Biochemist: The target is a YozE family protein from Lactobacillaceae: MKNVLSFYDWLLKFESVDWPIGDLAKDIKNDDAFPKKSKSETEIINYLESRHAHYAAIETAKECFNFYKASHLDDHLE

The starting nanobody, numbered sequentially along its chain, is: QVQLQESGGGLVQAGGSLRLSCAASGHTSSIKAIGWFRQAPGKEREFVGAIIWEAGIASYADSVKDRFTISRDNAKNTVYLEMNNLKPEDTAVYYCAAGTRRSLYVSEPRNYDYWGQGTQVTVSS

Modelled complex:
Amino acid sequence: MKNVLSFYDWLLKFESVDWPIGDLAKDIKNDDAFPKKSKSETEIINYLESRHAHYAAIETAKECFNFYKASHLDDHLE
Amino acid sequence: QVQLQESGGGLVQAGGSLRLSCAASGHTSSIKAIGWFRQAPGKEREFVGAIIWEAGIASYADSVKDRFTISRDNAKNTVYLEMNNLKPEDTAVYYCAAGTRRSLYVSEPRNYDYWGQGTQVTVSS
Repeated sequence: MKNVLSFYDWLLKFESVDWPIGDLAKDIKNDDAFPKKSKSETEIINYLESRHAHYAAIETAKECFNFYKASHLDDHLE
Repeated sequence: QVQLQESGGGLVQAGGSLRLSCAASGHTSSIKAIGWFRQAPGKEREFVGAIIWEAGIASYADSVKDRFTISRDNAKNTVYLEMNNLKPEDTAVYYCAAGTRRSLYVSEPRNYDYWGQGTQVTVSS
């Protein structure tokens, strides 16, 4: 059985990284409304857009999702 | 400890352009972001756009993103709001604000510690 982290829990591992990934992690950590159980890129991007976050947050989330999805890619090999 | 002064406001015809300036003085090394907000009579203050100081990257409210540009002077301590294709609904007092804490949630006024006095922009039809 695999423990698949939510995007929130996965991204918080990078809180200490420099701009912009660390900044995004710190912001979502302090955001009570962030969808903390989500694994969906569409849901996360829509949330950040609804919050009118800086364009860099949107781009960073998209880039981070590429790595997040890759970290769980082995699901094909049951 | 940071003082902000807006300038460049005035009366302009619809379709025209203006460039506002936000000059910062005092402890300017503490600035992490500069935001522009506006407030029309009887309305709540509205986010216009912001620039992250170190990255030099601006982000905008949807209502203005194709018409407004924020830039930073290489000589430092001055940020510009270039407004093109102005519409009567752009009429407002425009404020610049400085934040001393880093955040990508740039549209929230509470993230800004210092505020200018505002400059009036009036767009006639």

Structural biologist: All structures and binding effects here are computed rather than measured, so they may be mistaken.

Biochemist: The first round is V106->Q in the binder's CDR3, where valine rests against target H54. What happens?

Structural biologist: By the model, it is less likely to bind, so the starting design remains the current lead. No reliable pose emerges; a longer, polar side chain may sit poorly against that ring.

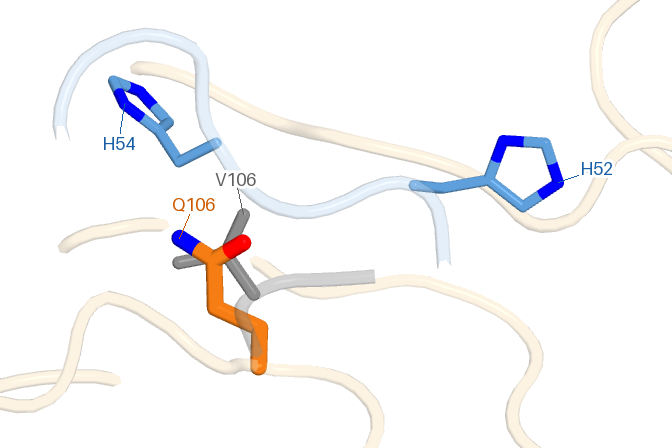
V106->Q near target H52 and H54, with the old side chain gray, the new one orange and the target's residues blue. Dashes in these pictures mark polar contacts in a single prediction; a bond that most other predictions lack is treated as absent in the text.

Biochemist: What about S59->H in CDR2? The serine touches target H54 and hydrogen-bonds to the backbone of target Y55.

Structural biologist: Predicted binding becomes less likely, and serine stays. The placement is uncertain, but a ring probably cannot reproduce the small hydroxyl's close approach.

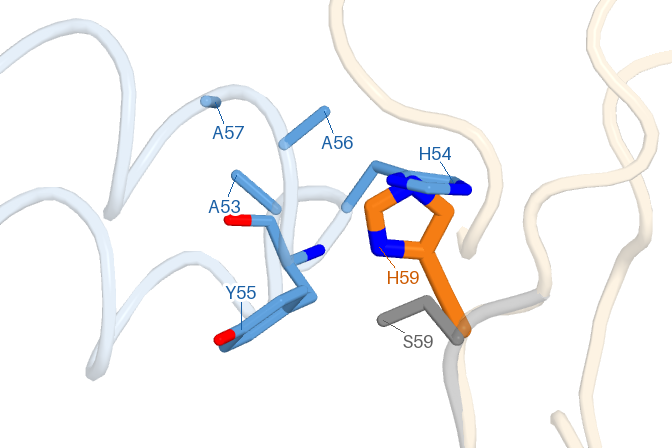
S59->H, overlaid on the earlier design's pose, with target A53 through A57.

Biochemist: And V106->L, again replacing the valine against target H54?

Structural biologist: The model rates it less likely to bind than the current lead and cannot place it with confidence. Leucine is also hydrophobic, so valine's compact shape may be what counts.

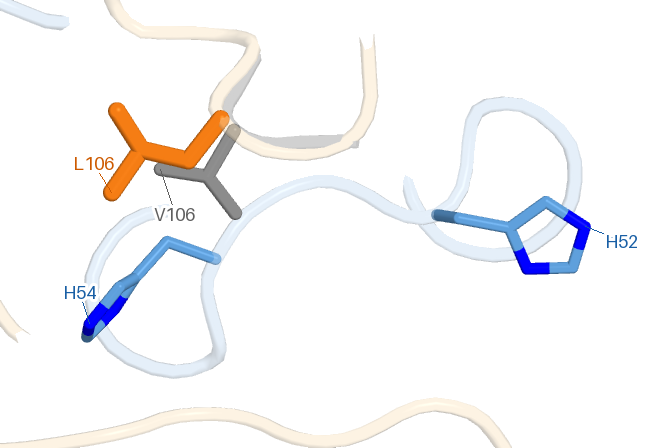
V106->L, overlaid on the earlier design's pose, with target H52 and H54.

Biochemist: Next is I57->S in CDR2. Isoleucine lies against target H54 and hydrogen-bonds to it through the binder's backbone.

Structural biologist: This is more likely to bind, by the model, and becomes the current lead. The hydrogen bond survives without the packing. Binder L104 also loses touch with target H54, while binder E54 reaches target W19. Perhaps a smaller side chain lets CDR2 settle closer.

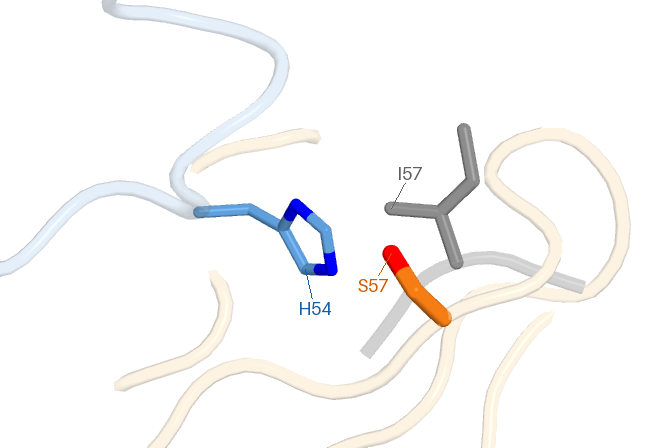
I57->S beside target H54.

Biochemist: Then E54->R, changing that CDR2 glutamate on target W19?

Structural biologist: The predicted chance of binding rises, and the current lead takes the mutation. Arginine keeps the W19 contact and forms a salt bridge with target D18, while binder S107 now meets target H52. Removing a negative charge near D18 plausibly helps.

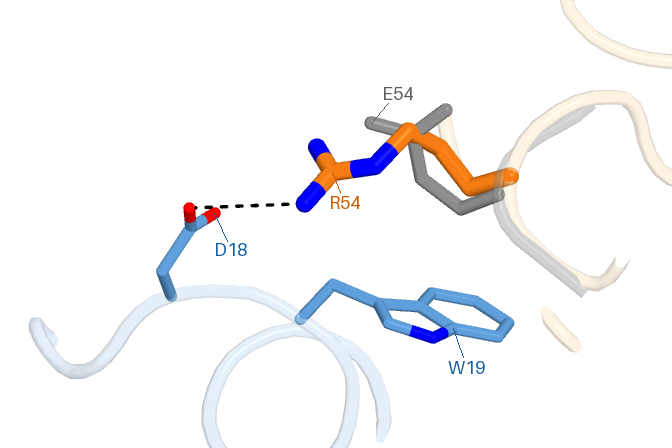
E54->R with target D18 and W19.

Biochemist: R54->L replaces the arginine that pairs with target D18 and leans on W19. How does it fare?

Structural biologist: It is more likely to bind, the model says, so leucine carries forward. The salt bridge goes and the W19 contact remains. A nonpolar partner for tryptophan seems worth more than the charge pair, perhaps because water competes for exposed charges.

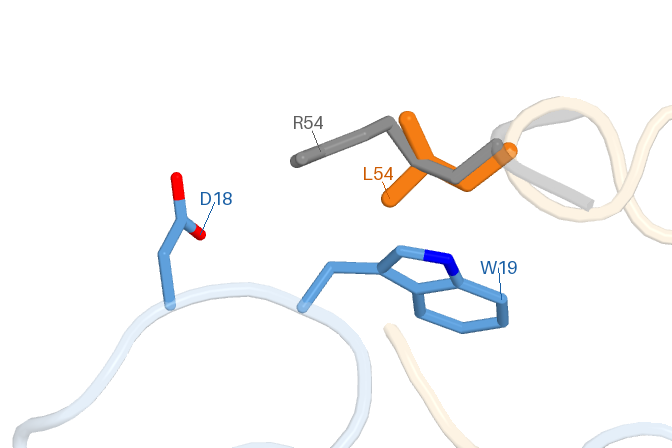
R54->L with target D18 and W19.

Biochemist: What does A58->W do, where the CDR2 alanine only grazes target H54?

Structural biologist: It makes binding far less likely in the model, and is dropped. There is no trustworthy pose, but a light contact need not mean there is room for tryptophan.

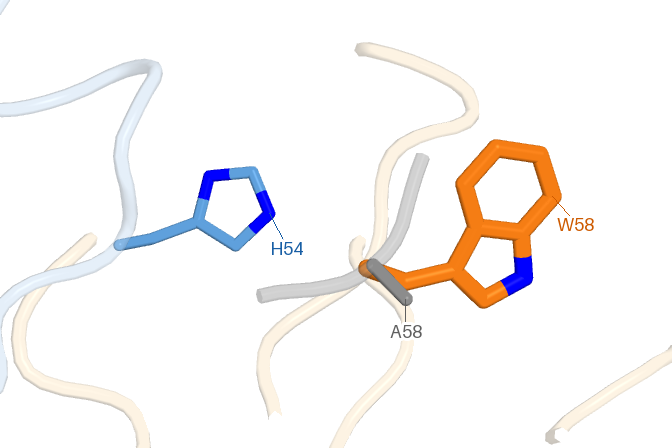
A58->W beside target H54.

Biochemist: In CDR3, S107->N changes a serine that hydrogen-bonds to the backbone of target R51.

Structural biologist: By the model, this variant is much less likely to bind, so serine stays. With no dependable pose, I can only suggest that the amide misses the hydroxyl's bond and offers nothing in return.

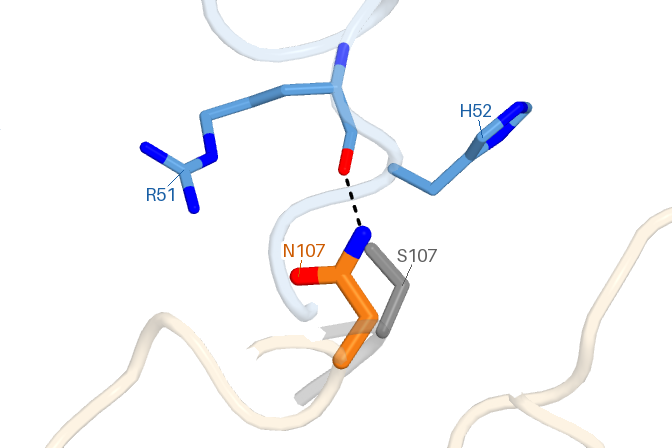
S107->N with target R51 and H52.

Biochemist: How about V106->K, at the valine on target H54?

Structural biologist: The modelled likelihood of binding falls sharply, and valine is kept. The complex is uncertain, but glutamine, leucine and lysine are all longer than valine, suggesting a tight space where charge may add a further cost.

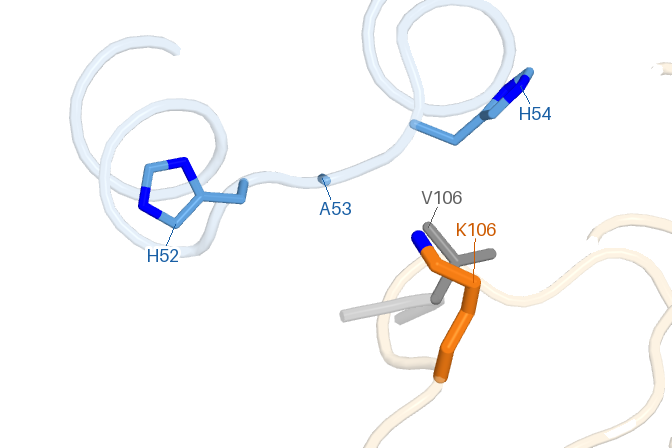
V106->K with target H52, A53 and H54.

Biochemist: Now L104->R in CDR3. Leucine nestles among target W19, D23, L24 and A57, and its backbone hydrogen-bonds to target D27 and H54.

Structural biologist: Far less likely to bind, by the model, so the current lead stands. No convincing pose appears. Despite the nearby aspartates, arginine would probably bury a charge in a largely hydrophobic pocket.

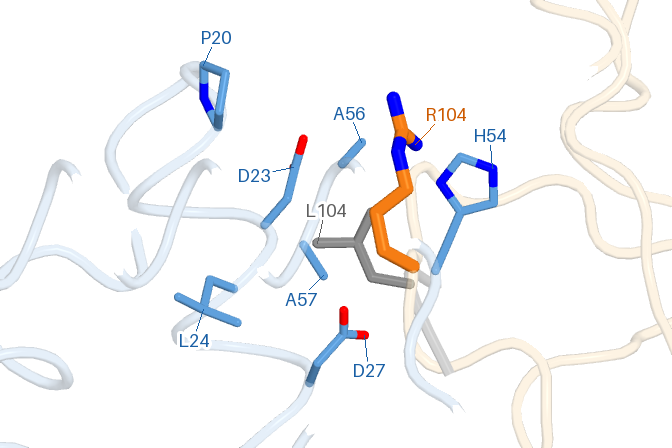
L104->R among target P20, D23, L24, D27, H54, A56 and A57.

Biochemist: And its neighbor, Y105->A? Tyrosine lies against target D27, D31, L48, R51 and A53, and hydrogen-bonds to D31.

Structural biologist: The model finds binding much less likely and gives no firm placement. Tyrosine stays; a methyl group presumably replaces neither the broad ring nor its hydroxyl.

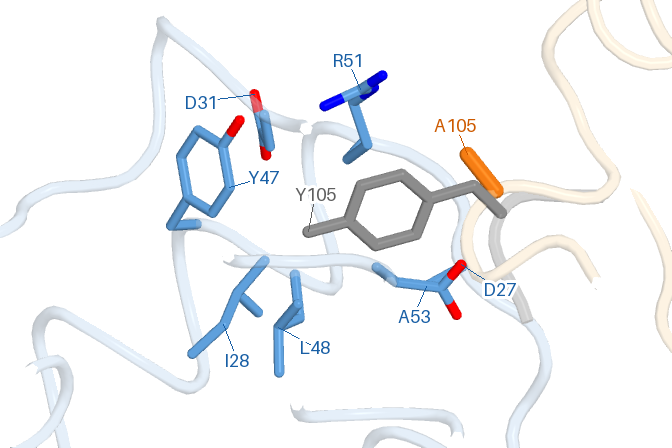
Y105->A, overlaid on the earlier design's pose, with target D27, I28, D31, Y47, L48, R51 and A53.

Biochemist: A50->R alters a CDR2 alanine that just brushes target H54.

Structural biologist: That design is predicted to be far less likely to bind, and is set aside. Its pose is unresolved, though arginine may crowd the binder residues gathered around that histidine.

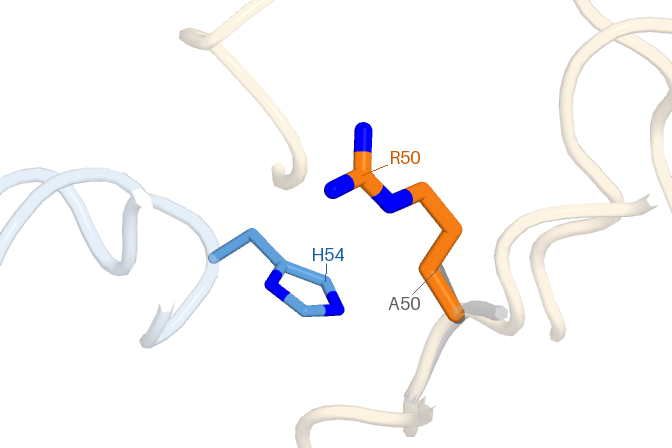
A50->R, overlaid on the earlier design's pose, beside target H54.

Biochemist: What of R102->K + S103->F in CDR3? Arginine forms salt bridges with target D18 and D23, and serine hydrogen-bonds to target D27.

Structural biologist: Together they leave binding much less likely, by the model, and neither is kept. No reliable complex emerges. Lysine may not span both aspartates, and phenylalanine lacks a hydroxyl, but I cannot separate their effects.

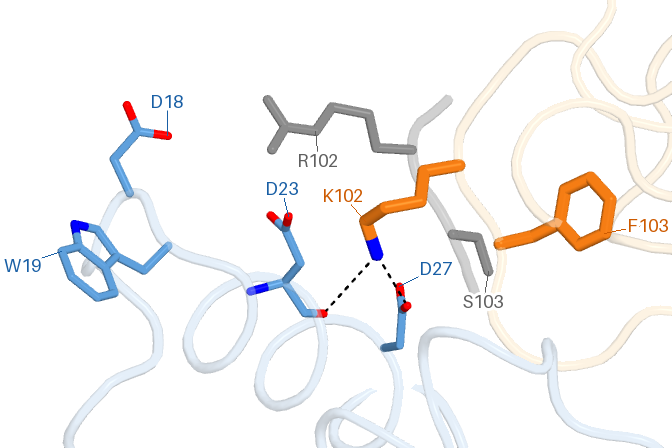
R102->K + S103->F with target D18, W19, D23 and D27.

Biochemist: Next, I52->R + S59->Q in CDR2. Isoleucine touches target W19 and H54; serine touches target H54 and bonds to Y55's backbone.

Structural biologist: The predicted odds of binding drop steeply, leaving the current lead unchanged. The pose is doubtful. Either longer, polar side chain could disturb the fit around H54.

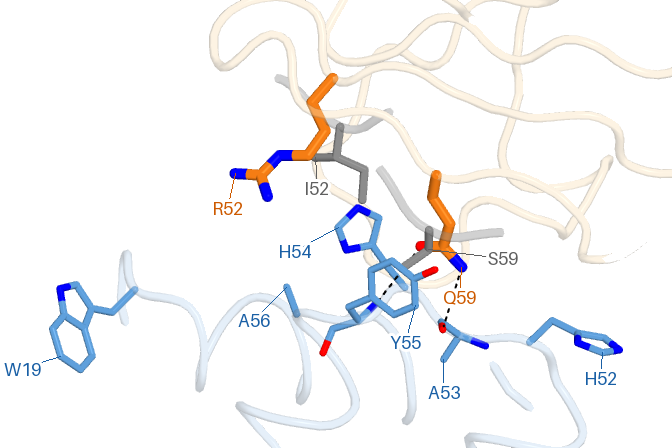
I52->R + S59->Q with target W19 and H52 through A56.

Biochemist: And R102->Y + L104->F, replacing the arginine on target D18 and D23 and the leucine in the pocket by target W19 and L24?

Structural biologist: The model considers the pair far less likely to bind, so both originals remain. Without a credible pose, the cause could be lost salt bridges, an overfilled pocket or both.

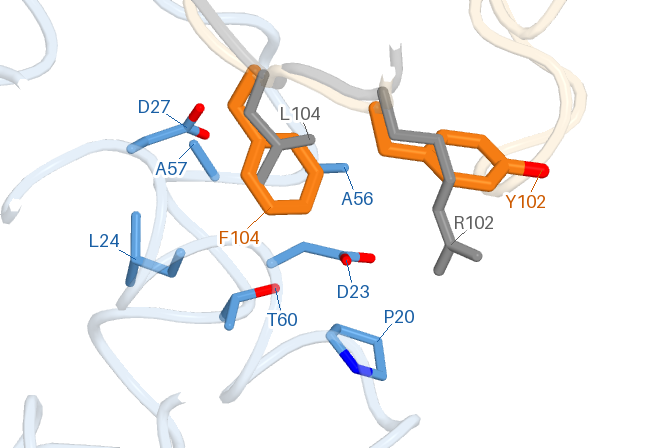
R102->Y + L104->F with target P20, D23, L24, D27, A56, A57 and T60.

Biochemist: Y105->L + S107->T changes the tyrosine bonded to target D31 and the serine bonded to target R51's backbone.

Structural biologist: Binding is much less likely in the model, and both are discarded. The placement is unclear. Losing tyrosine's ring and hydroxyl would fit the alanine result, but threonine may contribute too.

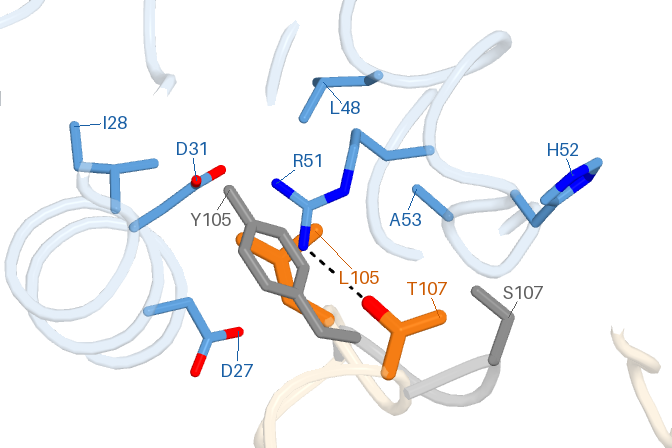
Y105->L + S107->T with target D27, I28, D31, L48, R51, H52 and A53.

Biochemist: What about S57->G + S107->D? Binder S57 bonds through its backbone to target H54, and binder S107 to the backbone of target R51.

Structural biologist: By the model, this is more likely to bind, and it becomes the current lead. Glycine's backbone bonds to target H54 and Y55. Aspartate rests against target R51 and H52, forming a salt bridge with R51. Elsewhere, binder A55's backbone bonds to target Y55, binder D62 meets target H52, and binder L104 reaches target A56. Glycine may allow a closer approach, and aspartate supplies a charge that asparagine lacks, but neither can take the credit alone.

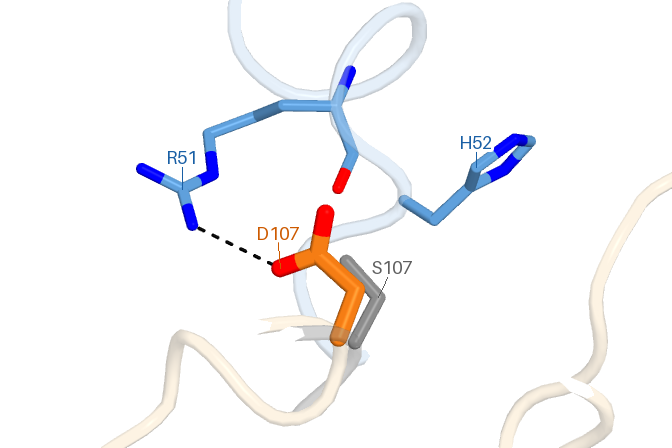
S107->D with target R51 and H52.

Biochemist: Which design is best overall?

Structural biologist: That one, carrying E54->L + I57->G + S107->D. The model gives it a confident interface and rates it far more likely to bind than the start: QVQLQESGGGLVQAGGSLRLSCAASGHTSSIKAIGWFRQAPGKEREFVGAIIWLAGGASYADSVKDRFTISRDNAKNTVYLEMNNLKPEDTAVYYCAAGTRRSLYVDEPRNYDYWGQGTQVTVSS

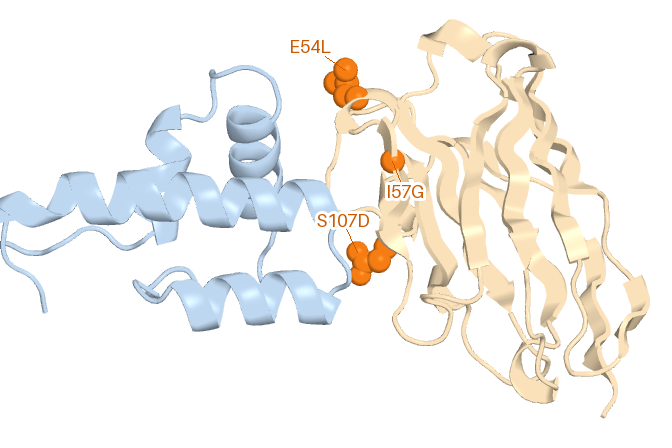
The whole final complex, with the target pale blue, the binder pale orange and side chains that differ from the start as orange spheres.

Biochemist: So what does this target want from a binder?

Structural biologist: The predictions favor a CDR3 with leucine at 104 in the pocket by target W19 and L24, and tyrosine at 105 reaching target D31. Compact binder V106 suits target H54. Binder R102 and S103 meet the acidic target residues D18, D23 and D27, and binder D107 complements target R51, though these three are changed only in pairs.

In CDR2, they favor nonpolar leucine at 54 on target W19, a tiny residue at 57, and serine at 59 bonding to target Y55's backbone. They disfavor larger side chains at binder 50, 58, 59 and 106 around target H54, a positive charge in the leucine pocket, and losing the tyrosine at 105.